# Fitting a nanobody to a YlxR domain

The surface covered by this nanobody combines one face of a helix, bearing histidine, tyrosine, alanine and arginine, with a neighbouring strand and loops that offer leucine and proline. It belongs to a YlxR domain-containing protein from Corynebacterium.

Target sequence: MSKGMNPVRTCIATHKRFDDAHLLRMVIDPNDHHRILADPGRGLPGRGAWITPELSALEKALQRRAFARAFKTSRKLDAGHVRTYLEARAASPTRECKEDRH

Starting nanobody: EVQLVESGGGLVQPGGSLRLSCAASGRTSSIVEMAWYRQAPGKGRELVAGIYFGGVILYADSVKGRFTISRDNAKNTLYLQMNSLRPEDTAVYYCAAVAPPSSDSSSNPYPWELYWGQGTLVTVSS

The two are predicted to dock like this:
Amino acid sequence: MSKGMNPVRTCIATHKRFDDAHLLRMVIDPNDHHRILADPGRGLPGRGAWITPELSALEKALQRRAFARAFKTSRKLDAGHVRTYLEARAASPTRECKEDRH
Amino acid sequence: EVQLVESGGGLVQPGGSLRLSCAASGRTSSIVEMAWYRQAPGKGRELVAGIYFGGVILYADSVKGRFTISRDNAKNTLYLQMNSLRPEDTAVYYCAAVAPPSSDSSSNPYPWELYWGQGTLVTVSS
């Protein structure tokens, strides 16, 4: 690969552009066309949409109906899987215990 | 970190069966999804089957009805039961796992960490 850029994607929540290494890919569940799946492994088939991997970005995307626009569908889409995935990531012990009892 | 070790590959005749195993060790409680991928010579790596957060299970269309993915959480082991094998199933099979990073030092939202095993070769040939 030349010294060119990594793929750049637009976050559906903020409309800002990022190197896709910093975004979460999401797809429509092929087994339940009303469900959105988080795809951090980037192996799932289908049209991808991309979001900053934060709960605040998810809330903004829901408020702005960004998922329906990104997936080009009039279906009501359930982002519960994405939310649960982001909640699990946020709860990871990546820092010392937040309850510093001293 | 997470380490993944695959086993169970080998040579089998068309129509035969194999069971692949992937033993996970390390930060296994942090794993949010596990999957099997495969790579045939000269081709890209492709998803075969995965178990995703919330118990969601997906299969590639080419293996539906023939392969079954399962996980034993007590043993931290992912399985792939492969039945009715065909020559086009010949590939190196890789186990993959996704977990959040173990560090919070990133200036970006925490990227997911993707871990891979070394692979196990499956050859389906007469």

Residues are numbered sequentially along each chain, not by an antibody scheme. All structures and mutational effects here come from computation rather than experiment. Each mutant is made from the best design so far and compared with it.

## 1. Asp104 to Ser

Asp104, in the binder's CDR3 loop, only grazes target Thr94 and Arg95. With serine in its place, binding is expected to hold about level, and the mutation is not kept. Ser104 makes no lasting contact, which suggests that the acidic group contributes little despite the nearby arginine.

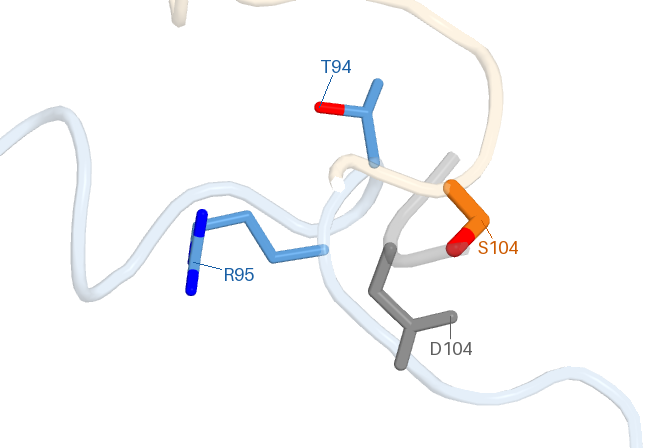
Asp104 to Ser near target Thr94 and Arg95, with the old side chain in gray, the new one in orange and target residues in blue. In every panel, a dashed line is a polar contact in that particular model; the text counts only contacts that most of the models share.

## 2. Tyr52 to Asn

Tyr52 of CDR2 rests against target Leu44. With asparagine here, interaction with the target is predicted to be strongly disfavoured, so tyrosine stays. The mutant cannot be placed reliably on the target. A plausible explanation is that a small polar side chain cannot cover the leucine as an aromatic ring does.

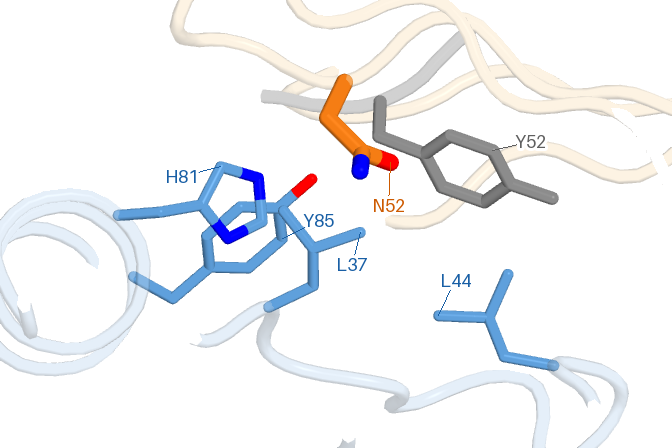
Tyr52 to Asn, with target Leu37, Leu44, His81 and Tyr85.

## 3. Pro109 to Gly

Pro109 of CDR3 has no consistent contact with the target at this stage. The glycine mutant is predicted to engage the target less strongly than the best design so far and is set aside. Glycine finds no steady partner either, so contacts do not explain the loss. Exchanging the most constrained residue for the most flexible may loosen the loop.

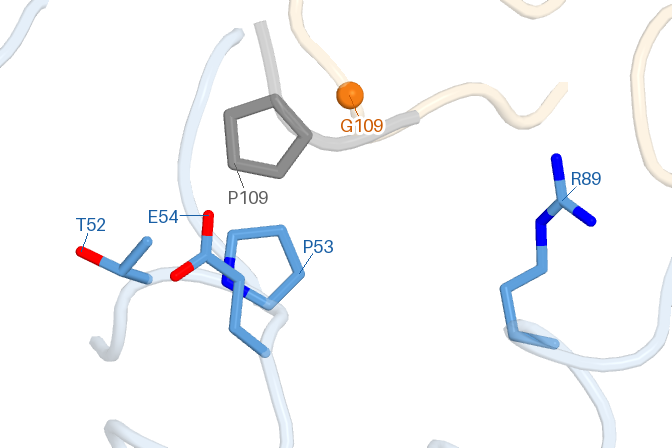
Pro109 to Gly, with target Thr52, Pro53, Glu54 and Arg89.

## 4. Pro100 to Ala

Pro100, also in CDR3, lies against target Arg89. Alanine likely makes the nanobody a looser binder, and proline is retained. Ala100 has no stable contact, the binder shifts on the target, and its framework residue Tyr37 parts from target Gly43. The proline ring may help set a loop shape that positions the rest of the interface.

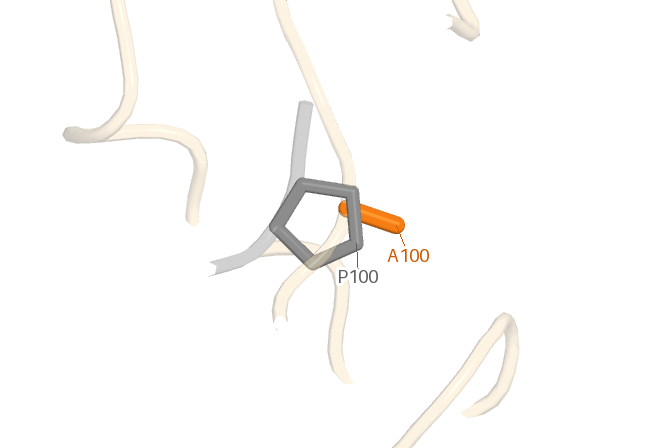
Pro100 to Ala, with the old binder superimposed on the new pose.

## 5. Val32 to Thr

Val32 of CDR1 touches target Tyr85. If it becomes threonine, the complex is expected to form far less readily, and the mutation is dropped. No dependable bound arrangement emerges. Because threonine is close to valine in shape, the likely cost lies in putting a hydroxyl where a methyl group suits the nonpolar packing.

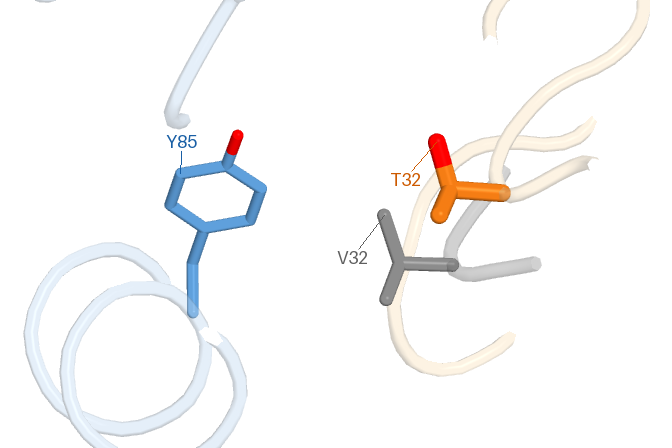
Val32 to Thr beside target Tyr85.

## 6. Tyr110 to Asp

In the starting design, Tyr110 of CDR3 just brushes target Arg89. For aspartate, predicted binding falls steeply, so tyrosine remains. The mutant's position on the target is uncertain, and the faint original contact does not account for so large an effect. A negative charge may be poorly tolerated in this part of the loop.

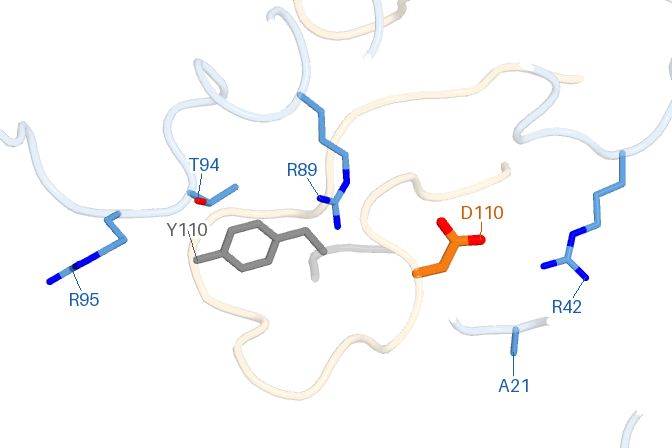
Tyr110 to Asp, overlaid on the earlier design's pose, with target Ala21, Arg42, Arg89, Thr94 and Arg95.

## 7. Tyr52 to Thr

Binder Tyr52, the partner of target Leu44, now changes to threonine. Interaction is predicted to be disfavoured, and the mutant is not carried forward. Thr52 meets target His81 and Tyr85 instead of the leucine, while binder Glu33 and Pro100 lose their respective contacts with target Pro40 and Arg89. Both threonine and asparagine appear to lack the reach and nonpolar area of the ring.

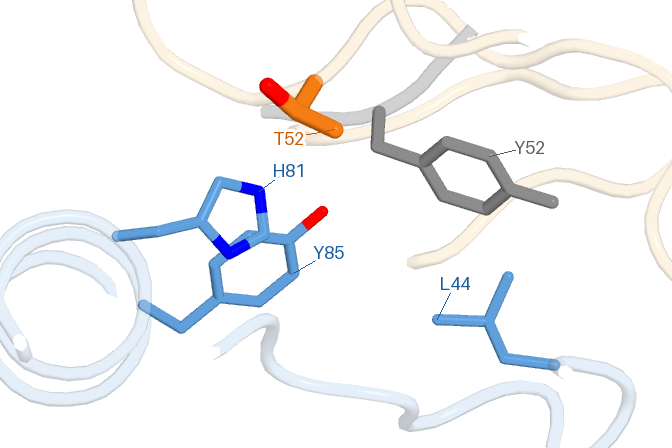
Tyr52 to Thr, with target Leu44, His81 and Tyr85.

## 8. Val32 to Leu

Leucine replaces binder Val32, which sits against target Tyr85. This mutant is predicted to engage the target more strongly, and it becomes the best design so far. Leu32 keeps Tyr85 and also reaches target Ala88, one helical turn along. Binder Trp112 gains contacts with target Pro53 and Leu86, although binder Glu33 and Pro100 let go of target Pro40 and Arg89. The longer hydrocarbon side chain probably fills the space against the helix more completely.

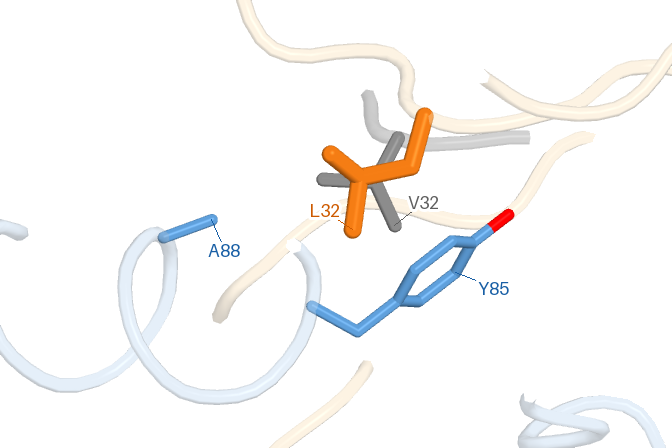
Val32 to Leu beside target Tyr85 and Ala88.

## 9. Val56 to Ile

Val56 of CDR2 contacts Leu37 on a target strand. Isoleucine likely makes the nanobody a tighter binder, and it is carried forward with Leu32. Ile56 spans target Arg35 as well as Leu37, so its extra carbon seems to extend the packing while preserving valine's branching near the backbone. Elsewhere, binder Tyr110 gains a hydrogen bond to target Arg42, and binder Trp112 trades target Pro53 for Arg89. These adjustments may also contribute.

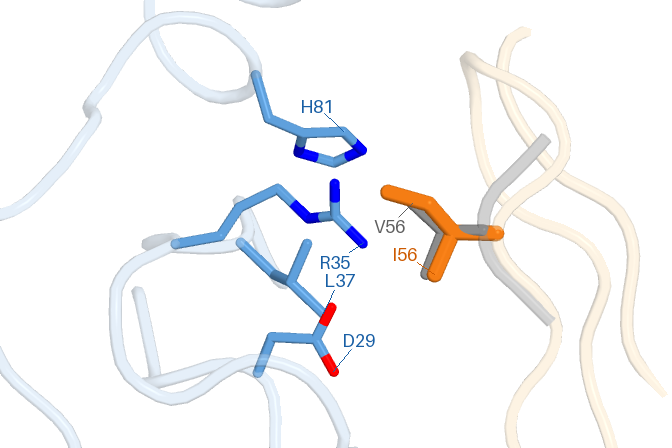
Val56 to Ile, with target Asp29, Arg35, Leu37 and His81.

## 10. Ser103 to Tyr

Ser103 of CDR3 makes only glancing contact with target Thr94. If it becomes tyrosine, the complex is predicted to form much less readily, so serine stays. The ring merely skims target Arg95. Meanwhile, binder Glu33 loses its hydrogen bond to target Tyr85, and binder Pro100 and Pro101 come away from target Ala88 and Arg89. The added bulk apparently disturbs the fit along the helix and offers little in return.

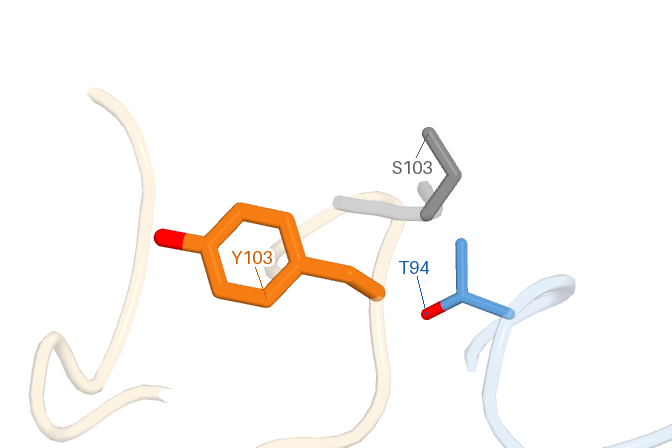
Ser103 to Tyr near target Thr94.

## 11. Tyr110 to Glu

In the best design so far, binder Tyr110 lies against target Ala21, Pro40 and Arg42, and forms hydrogen bonds with Arg42 and the backbone of Pro40. For glutamate, binding is expected to fall sharply, and the mutation is discarded. Glu110 scarcely reaches Ala21, and binder Pro100 and Pro101 lose their packing against target Ala88 and Arg89. A nearby arginine does not guarantee a salt bridge: like aspartate, glutamate may bring a charge that finds no partner.

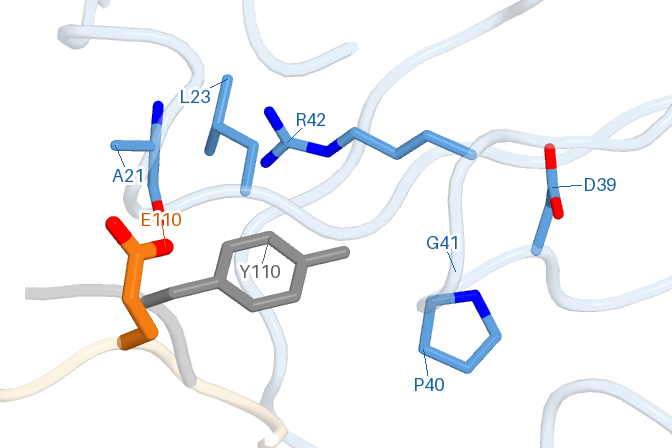
Tyr110 to Glu, with target Ala21, Leu23, Asp39, Pro40, Gly41 and Arg42.

## 12. Tyr110 to Leu

The same binder tyrosine, with its contacts to target Ala21, Pro40 and Arg42, now becomes leucine. Predicted interaction is essentially unaffected, and the design keeps tyrosine. Leu110 touches only Ala21, the hydrogen bonds disappear, and binder Pro101 leaves target Arg89. Set beside the acidic mutants, this suggests that an uncharged, largely hydrophobic side chain matters more here than those hydrogen bonds.

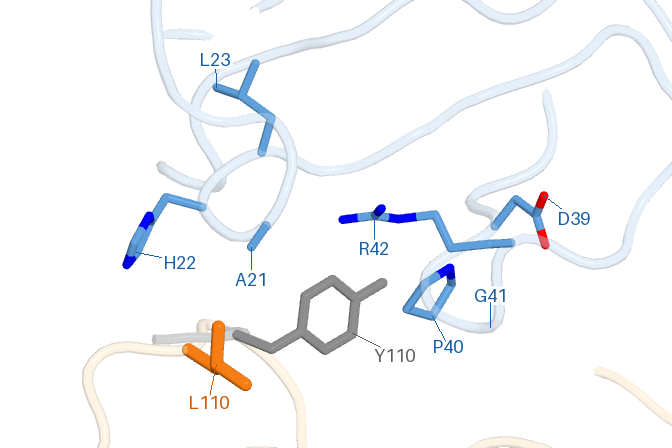
Tyr110 to Leu, with target Ala21 through Leu23 and Asp39 through Arg42.

## 13. Pro100 to Trp

Binder Pro100 now rests on target Ala88 and Arg89. The tryptophan mutant is modelled as engaging the target far less strongly than the best design so far and is rejected. Trp100 keeps both partners and adds target Ser92. However, binder Leu32 loses Ala88, and hydrogen bonds vanish between binder Pro101 and target Ser92 and between binder Tyr110 and target Arg42. The large ring seems to make its own contacts at the expense of others.

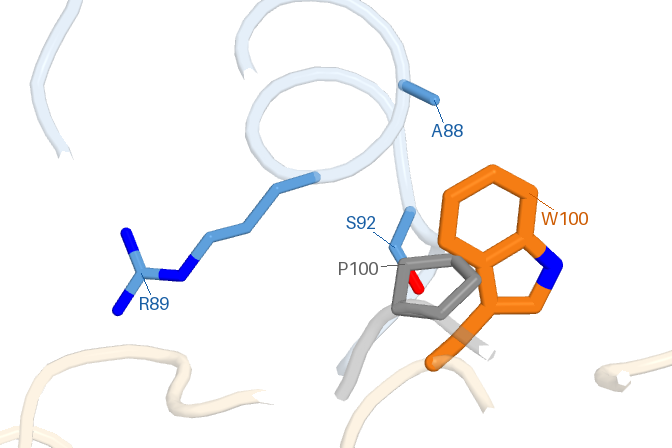
Pro100 to Trp, with target Ala88, Arg89 and Ser92.

## 14. Leu32 to Ile

Binder Leu32 bridges target Tyr85 and Ala88. Its isomer isoleucine likely gives a much looser binder, so leucine is retained. Ile32 reaches only Tyr85, while binder Pro100 and Tyr110 lose their packing against target Ala88 and Pro40. Like valine and threonine, isoleucine branches at its first side-chain carbon. Leucine branches further out, and that shape appears to suit the helix surface better.

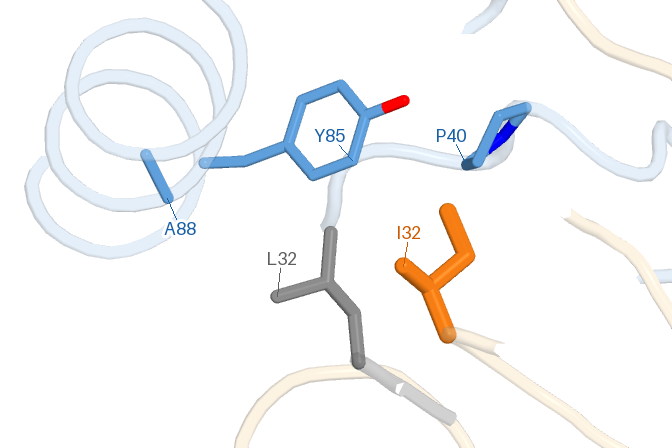
Leu32 to Ile, with target Pro40, Tyr85 and Ala88.

## 15. Ile56 to Trp

Binder Ile56 covers target Arg35 and Leu37. If it changes to tryptophan, the complex is expected to form far less readily, and isoleucine stays. Trp56 holds Arg35 but loses Leu37. Binder Leu58 separates from target Leu44, and binder Pro100 and Pro101 lose contacts on the helix, although binder Trp112 regains target Pro53. The indole is probably too bulky for a site that accommodates valine and isoleucine.

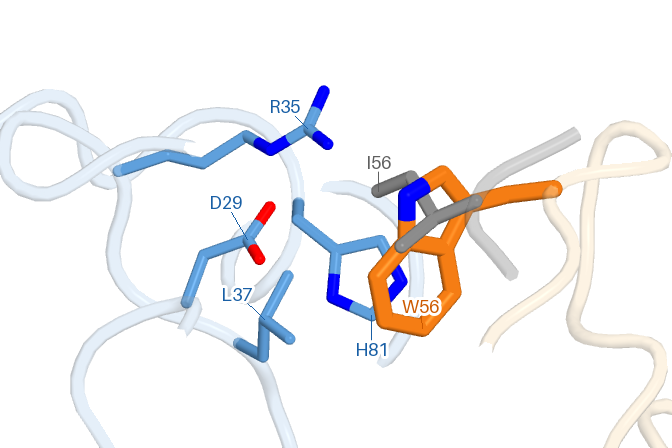
Ile56 to Trp, with target Asp29, Arg35, Leu37 and His81.

## 16. Pro100 to Gln

Glutamine replaces binder Pro100, the neighbour of target Ala88 and Arg89. Binding is predicted to fall, and the mutation is not kept. Gln100 forms a hydrogen bond to the backbone of Ala88, but the binder shifts. Its Tyr110 and Trp112 pick up target Leu23 and Pro53, whereas its Leu32 loses target Ala88 and its Pro101 loses target Arg89 and Ser92. Small, bulky and polar replacements all fare worse, which points to a role for proline's backbone constraint.

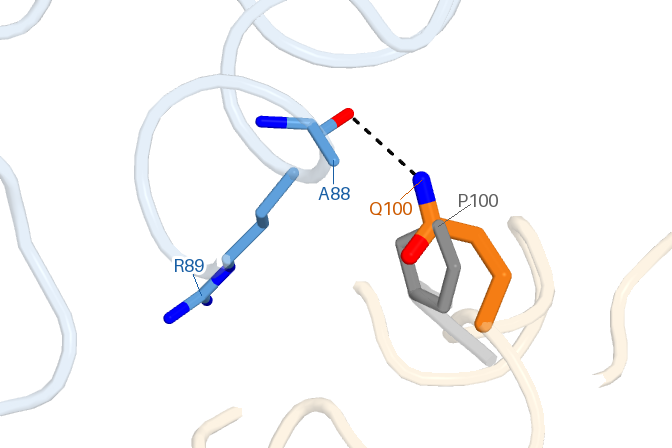
Pro100 to Gln beside target Ala88 and Arg89.

## 17. Phe53 to Arg

Phe53 of CDR2 leans on Thr84 and Tyr85 of the target helix. With arginine here, interaction is predicted to be favoured, and the mutation is kept. Arg53 still lies against Tyr85 and restores a backbone hydrogen bond to target His81 that the starting design had, while binder Pro100 loses target Ala88. Arginine's hydrocarbon stem may stand in for the ring, with enough flexibility to let the loop settle against the helix. No salt bridge appears, so the contacts show no clear role for its charge.

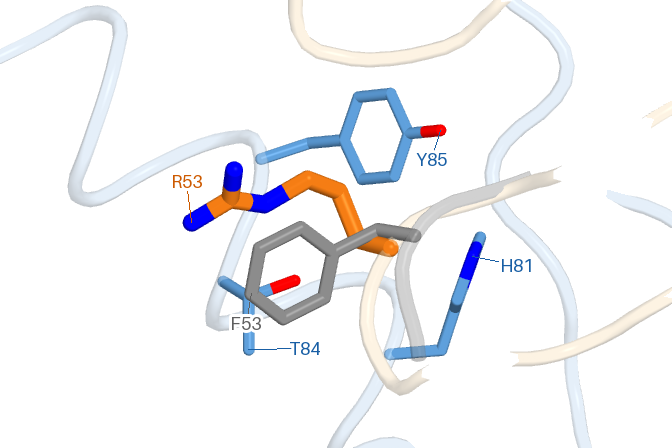
Phe53 to Arg, with target His81, Thr84 and Tyr85.

## The resulting design and what the target wants

The best design overall combines Val32 to Leu, Val56 to Ile and Phe53 to Arg. It is predicted to bind far better than the starting nanobody, and its interface is modelled with confidence.

Final sequence: EVQLVESGGGLVQPGGSLRLSCAASGRTSSILEMAWYRQAPGKGRELVAGIYRGGIILYADSVKGRFTISRDNAKNTLYLQMNSLRPEDTAVYYCAAVAPPSSDSSSNPYPWELYWGQGTLVTVSS

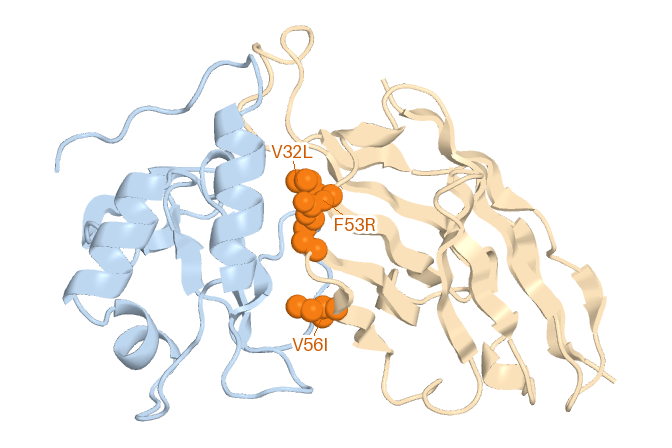
The final complex, with the target in pale blue, the binder in pale orange and the side chains that differ from the start as orange spheres.

Along the target helix, the predictions favour a close fit around Tyr85. Leucine at binder position 32 spans that ring and target Ala88, while arginine at 53 combines packing with a backbone hydrogen bond to target His81. Binder Glu33 hydrogen bonds to Tyr85, and binder Trp112 nestles among target Leu24, Pro40, Pro53, Leu86 and Arg89. Both look central, although neither is tested by mutation.

Over the adjoining strand and loops, the predictions favour hydrophobic side chains of matching size: isoleucine at binder position 56 against target Arg35 and Leu37, tyrosine at 52 against target Leu44, and tyrosine or leucine at 110 beside target Ala21. They also favour proline at binder positions 100 and 109, probably to maintain the shape of CDR3.

The changes they disfavour in the binder are small polar residues at 52, side chains branched next to the backbone at 32, acidic residues at 110, and large aromatic rings at 56, 100 or 103.